Designing a minibinder against a gammaproteobacterial outer membrane protein

The target is an outer membrane protein from Gammaproteobacteria, possibly a single domain of it, and the starting design is a minibinder of 74 residues.

Target sequence: MPKEETIVVRDLHFAFDSSKIDAQDKDKLDTIATRLKGEAATTELNIAGHTDSVGSDAYNQKLSERRAHAVTNYLVDAGVPASSIKSVEGYGESQPVADNKTKEGRAENRRVEIKITRQ

Starting design: MKYTLYIFAEPFGYRLELRDKNGEVVDENTDYSPFDALSNIDFDFDDMRMKVVKPSDSDIFIEFIKWLKEKIGN

The binder sits against a target loop running from D52 to S56. F35 and L38 in binder helix 1 and W67 in binder helix 2 gather around target V54. Binder S39, N40 and I41 form hydrogen bonds to a charged patch made of target D52, R106 and R110, while binder F43 lies against target R106. Elsewhere, binder Y32 rests on target F16, and binder S33 and E63 hydrogen-bond to target Y59 and S56, respectively.

All structures and changes in binding described here are computed, not measured. Each trial makes substitutions in the best binder so far, called the working design, and is compared with it.

1. D36Q+L38I+I60V. In helix 1, D36 has no steady partner and L38 packs against target V54; I60 in helix 2 grazes target Y59. Predicted binding is far weaker, so the starting design stays. The variant cannot be placed on the target with confidence, which leaves no new contacts to inspect. Isoleucine branches closer to the backbone than leucine and may fit target V54 poorly, although the other substitutions could contribute.

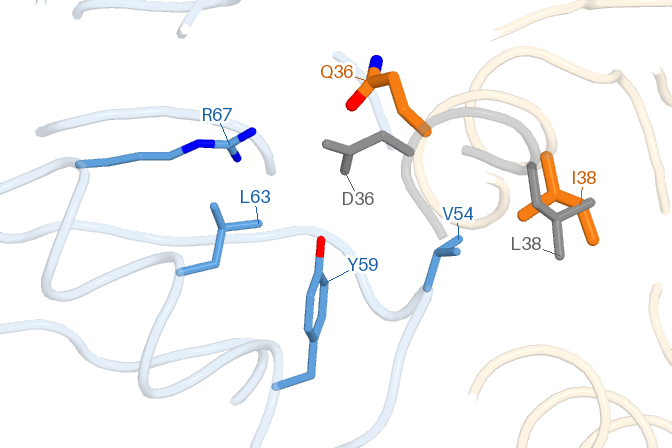
Binder L38I and D36Q, with old side chains in gray, new ones in orange, and target V54, Y59, L63 and R67 in blue. Only one of the repeated predictions is pictured each time, with dashes for its possible hydrogen bonds; the discussion ignores those that don't recur across predictions.

2. S33D+N40Q+F43Y. Loop residue S33 hydrogen-bonds to target Y59, N40 in helix 1 does so to target R110, and loop residue F43 lies against target R106. Predicted affinity is lower, and the substitutions are dropped. D33 and Y43 keep the old contacts, and binder S39 gains a hydrogen bond to target R110, but Q40 only brushes target K103 and R110. Glutamine's extra methylene may carry the amide out of bonding position.

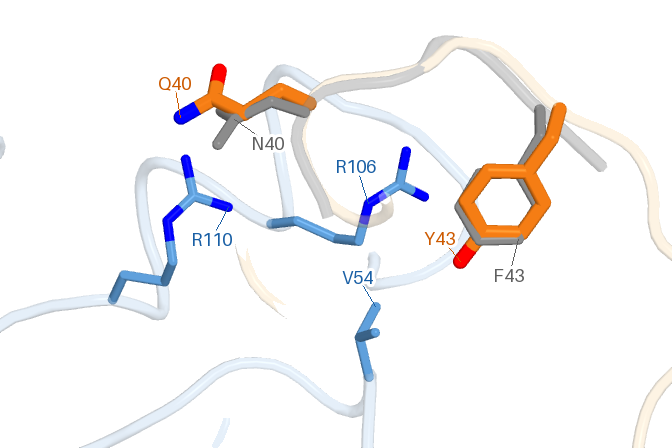
Binder F43Y and N40Q beside target V54, R106 and R110.

3. F35W+I41L+E63L. F35 in helix 1 covers target V54, G55 and Y59. Loop residue I41 makes a backbone hydrogen bond to target R106, and E63 in helix 2 bonds to target S56. The variant is expected to be a much weaker binder and is discarded. No reliable complex emerges. Tryptophan may be too bulky for the phenylalanine site, and leucine's side chain cannot replace the glutamate's hydrogen bond.

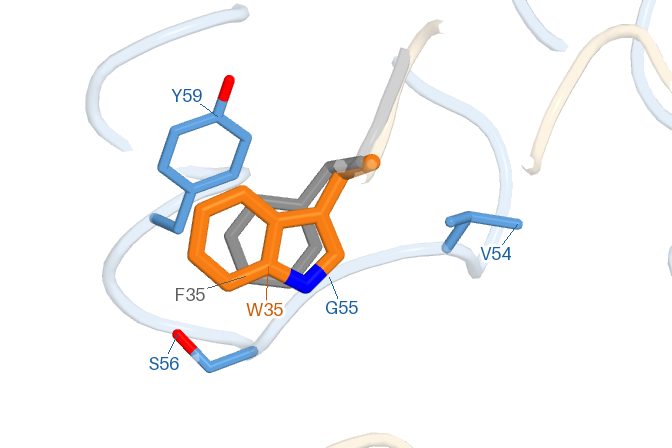
Binder F35W with target V54, G55, S56 and Y59.

4. L38G+F43M+W67Y. L38 touches target V54, and F43 touches target R106. W67 in helix 2 spreads over target V54, G55 and S56 and hydrogen-bonds to the backbone of that glycine. Predicted binding is greatly reduced, and the working design stands. The binding arrangement becomes uncertain. Glycine removes a hydrophobic side chain and tends to loosen helices, while tyrosine probably cannot reproduce both the breadth and the bonding geometry of tryptophan's indole ring.

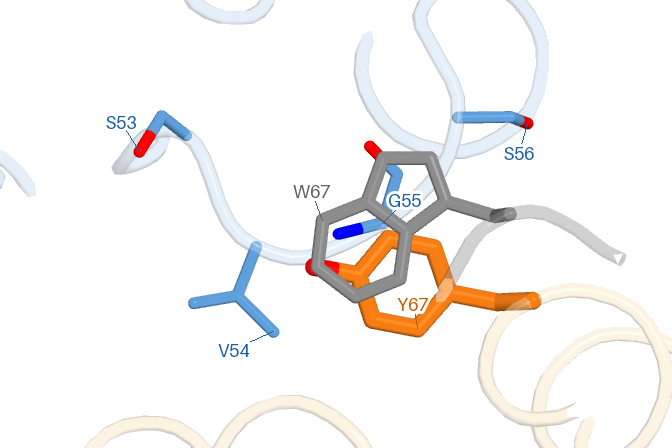
Binder W67Y at target S53, V54, G55 and S56.

5. F12K+R15H+D36Q. F12 is in a loop, R15 in strand 2 and D36 in helix 1, and none has a steady target contact. Predicted binding is stronger, and this variant becomes the working design. K12 lightly touches target F16, Q36 just reaches target R67 and R110, and H15 has no lasting partner. In this complex, binder S39 and F43 also pack against target V54, and binder E63 rests on target Y59. The substituted residues' faint contacts do not explain the gain, and no single substitution can be credited. D36Q also appears in trial 1, so the loss there more likely comes from its companions.

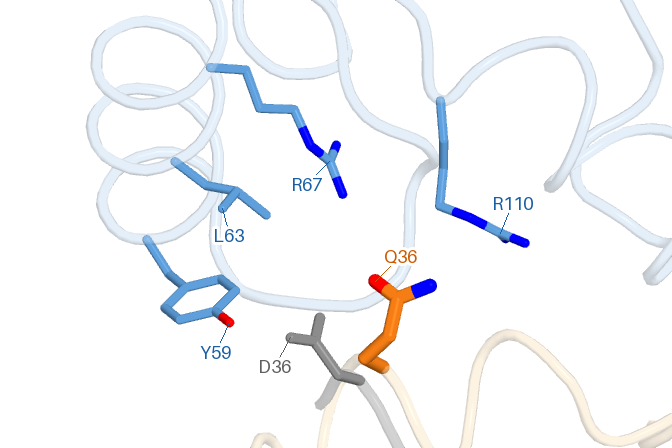
Binder D36Q near target Y59, L63, R67 and R110.

6. Y32Q+S39L+E63R. Loop residue Y32 rests on target F16, and E63 on target Y59. S39 in helix 1 hydrogen-bonds to target D52, touches target V54 and makes a backbone hydrogen bond to target R106. Predicted affinity is far lower, so nothing is kept. The variant has no dependable placement. Leucine lacks serine's hydroxyl and may crowd this polar spot; losing an aromatic ring at 32 and reversing the charge at 63 could add to the cost.

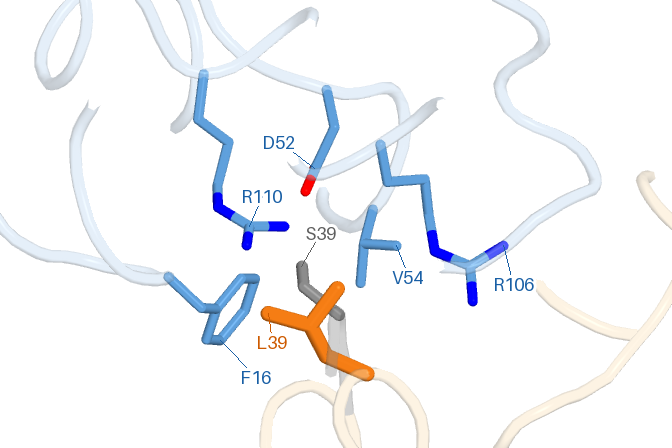
Binder S39L among target F16, D52, V54, R106 and R110.

7. D42S+F43V+E63D. In the loop after helix 1, D42 grazes target K103 and R106, while F43 packs against target V54 and R106. E63 leans on target Y59. Predicted binding is reduced, and the working design is retained. S42 keeps the faint contacts, but V43 only skims target K101 and R106, D63 has no steady partner, and binder S39 loses its packing on target V54. The shorter side chains at 43 and 63 seem unable to span the gap.

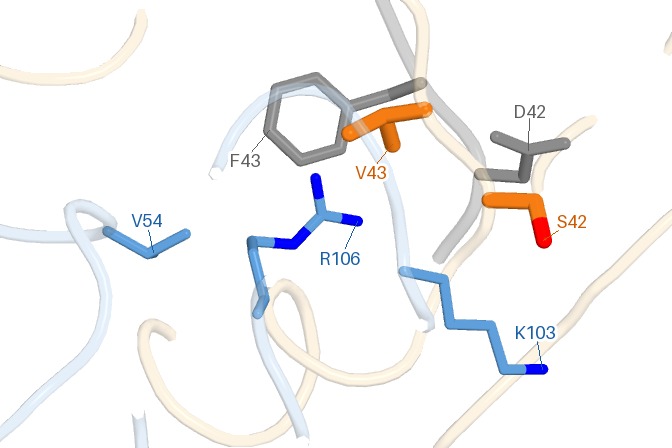
Binder F43V and D42S beside target V54, K103 and R106.

8. S33T+F35W+F43M. S33 hydrogen-bonds to target Y59, F35 covers target V54, G55 and Y59, and F43 meets target V54 and R106. The result is much weaker predicted binding, and the variant is set aside. Its contacts cannot be assigned reliably. F35W and F43M each recur in a large loss, which suggests that these sites suit the shape of phenylalanine, though neither is tested alone.

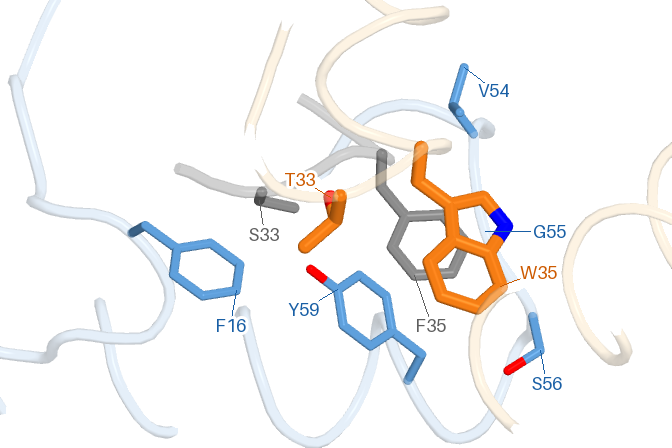
Binder F35W and S33T with target F16, V54, G55, S56 and Y59.

9. K12F+F35M+E63F. K12, which returns to its starting identity, brushes target F16. F35 lies over target V54, G55 and Y59, and E63 shares that tyrosine. Predicted affinity is much lower, and the substitutions are rejected. F12 has no steady contact, M35 keeps target V54 and Y59 but loses G55, and F63 packs against target S56. A flat ring may cover the exposed backbone of a glycine better than flexible methionine can. The reversion may also undo part of the gain from trial 5.

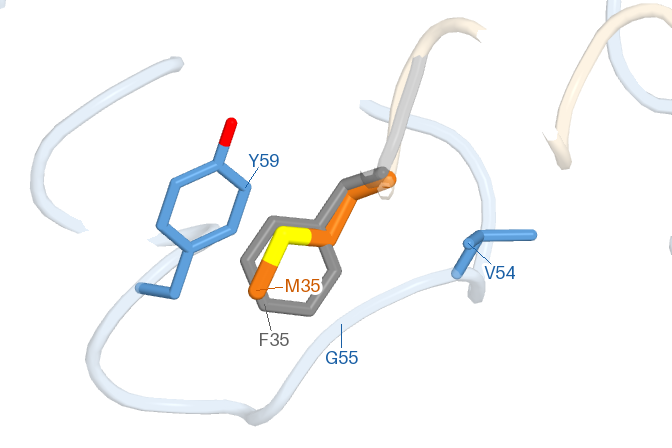
Binder F35M with target V54, G55 and Y59.

10. Y32F+Q36D+W67T. Y32 contacts target F16, Q36 grazes target R67 and R110, and W67 packs along target V54 to S56. This variant is expected to be a far weaker binder and is not kept. No trustworthy bound structure is obtained. The likeliest cause is that small threonine replaces neither the indole's surface nor its hydrogen bond to target G55, although Q36D also reverses part of trial 5.

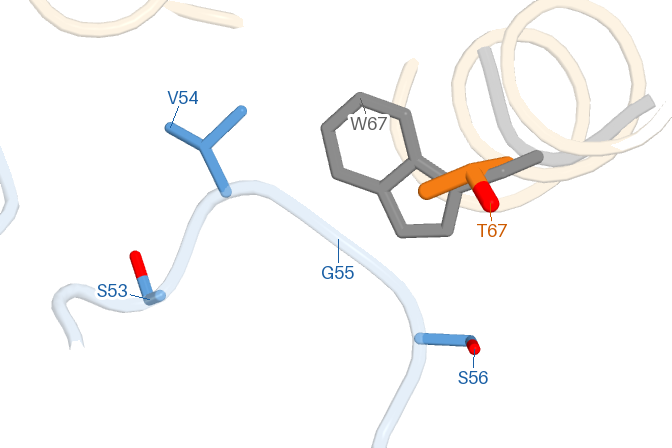
Binder W67T beside target S53, V54, G55 and S56.

11. N29D+D47E+V53A. N29 lies in strand 3, and D47 and V53 lie in loops, all without steady target contacts. Predicted binding is improved, and all three substitutions enter the working design. The new residues also lack steady partners, but binder Q36 now packs against target R110. Direct contacts offer little explanation. The added negative charge might complement the target's lysines and arginines from a distance, or the binder might settle slightly differently.

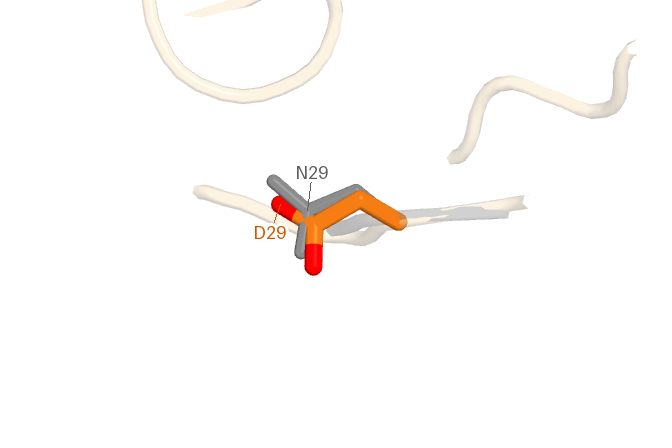
Binder N29D, with no target residue close enough to be drawn.

12. D27Q+I41E+W67V. In the working design, D27 in strand 3 forms a salt bridge with target K103. I41 has its backbone hydrogen bond to target R106, and W67 covers target V54 to S56. Predicted binding is sharply reduced, so the working design holds. Where the variant sits is unclear. Neutral glutamine cannot form a salt bridge, and valine, though hydrophobic, has neither tryptophan's reach nor its side-chain hydrogen-bond donor. Either loss could matter, as could the new charge at 41.

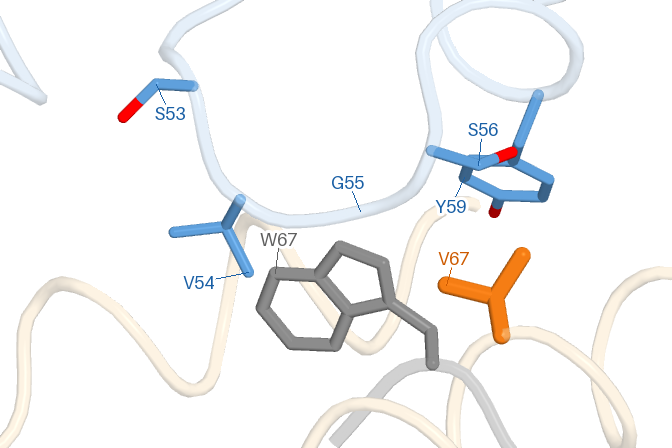
Binder W67V with target S53, V54, G55, S56 and Y59.

13. Q36Y+L38V+E63D. These residues pack against target R110, V54 and Y59, respectively. Far lower affinity is predicted, and the variant is dropped. There is no convincing complex to examine. Valine and aspartate both shorten a packing side chain, which may open gaps, while tyrosine may be too large beside target R110.

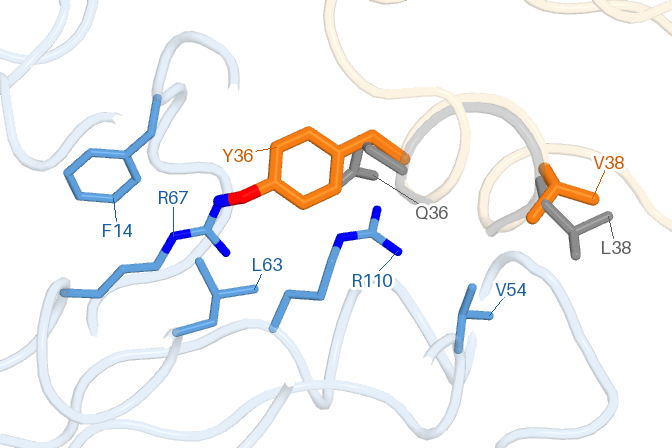
Binder Q36Y and L38V among target F14, V54, L63, R67 and R110.

14. E10I+K69R+N74Q. E10 in strand 1, K69 in helix 2 and N74 at the chain's end make no lasting contact with the target. Predicted binding is essentially unchanged, and the working design stays as it is. The replacements do not engage the target either, which probably explains why they are tolerated.

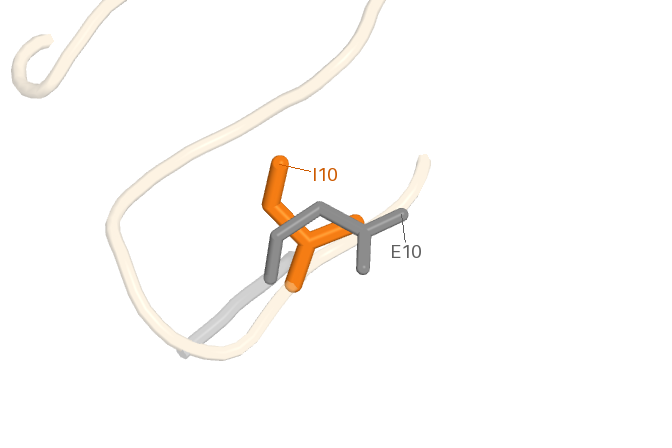
Binder E10I, with no target residue near enough to show.

15. L38V+N40H+I60E. L38 packs against target V54, N40 hydrogen-bonds to target R110, and I60 skims target Y59. Predicted binding is much weaker, and none of these is carried forward. V38 now only grazes target V54, H40 trades the hydrogen bond for faint contact with target K103 and R110, and E60 has no steady partner. Binder Q36 gains a hydrogen bond to target R67 but stops packing against target R110, while binder F43 and W67 lose their packing on target V54 and S56, respectively. The spread of these losses suggests that the whole interface shifts, and the new hydrogen bond does not appear to compensate.

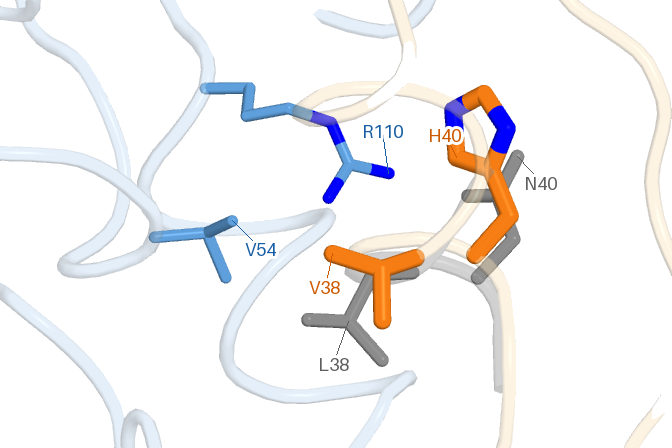
Binder L38V and N40H beside target V54 and R110.

16. D27Y+I41E+W67M. D27 pairs with target K103, I41 makes a backbone bond to target R106, and W67 both packs against and hydrogen-bonds to the target loop around G55. A much weaker binder is expected, and the working design remains. The variant's position cannot be established with confidence. Methionine is long and hydrophobic but lacks the indole's flat face and NH group, which may be what this loop requires. As in trial 12, however, the loss of D27 and the arrival of E41 cloud the attribution.

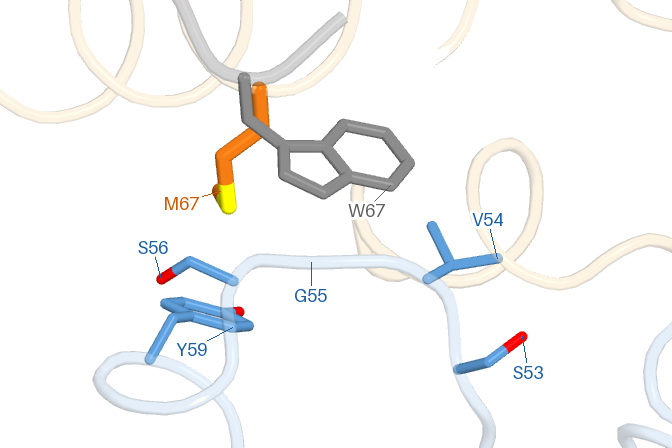
Binder W67M, laid onto the working design's pose, with target S53, V54, G55, S56 and Y59.

17. D27H+F35I+E63Y. D27 makes the salt bridge to target K103, F35 rests on target V54, G55 and Y59, and E63 also meets target Y59. Predicted affinity is far lower, and the variant is discarded. No well-defined binding mode is found. Branched isoleucine probably cannot lie across the target loop as a ring does, mostly neutral histidine is a poor partner for lysine, and tyrosine adds bulk at 63. Their separate effects are unknown.

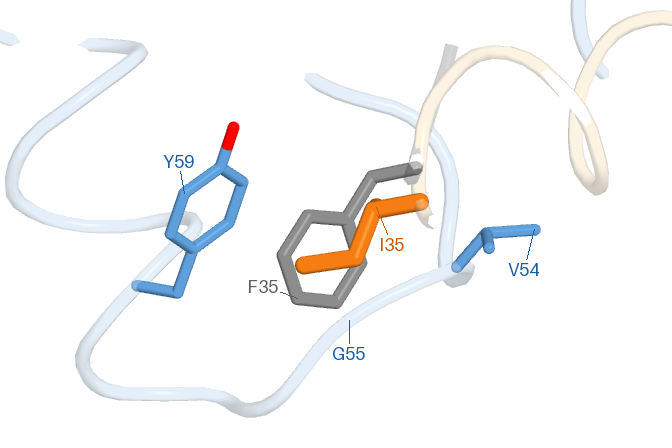
Binder F35I beside target V54, G55 and Y59.

The best design overall is the one from trial 11, which carries F12K+R15H+N29D+D36Q+D47E+V53A. Its predicted binding is far stronger than that of the starting design, and its interface is modelled with confidence.

Final design: MKYTLYIFAEPKGYHLELRDKNGEVVDEDTDYSPFQALSNIDFDFDEMRMKVAKPSDSDIFIEFIKWLKEKIGN

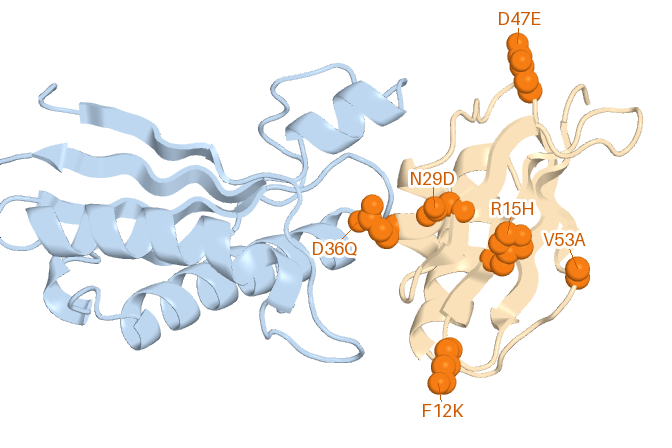
The whole final complex, with the target in pale blue, the binder in pale orange and the side chains that differ from the start as orange spheres.

The predictions favor a closely fitted hydrophobic cover for the target loop around V54 and G55. On the binder, that means phenylalanine at 35, leucine at 38, and tryptophan at 67, which also hydrogen-bonds to the target backbone. Around this core they favor phenylalanine at 43 against target V54 and R106, tyrosine at 32 against target F16, and the reach of glutamate at 63 toward target Y59.

At the charged patch, the predictions favor compact polar side chains: serine at 39 for target D52 and R110, asparagine at 40 for target R110, and aspartate at 27 for target K103. Binder Q36 adds packing against target R110, and binder I41 keeps a backbone hydrogen bond to target R106.

They disfavor resizing or reshaping binder F35 and W67, putting glycine or a beta-branched residue at 38, enlarging 39 or 40, and removing the charge at 27. Because the substitutions come in groups, each of these preferences is an inference. The predicted gains come from leaving the core intact and changing positions that have no steady target contact beforehand.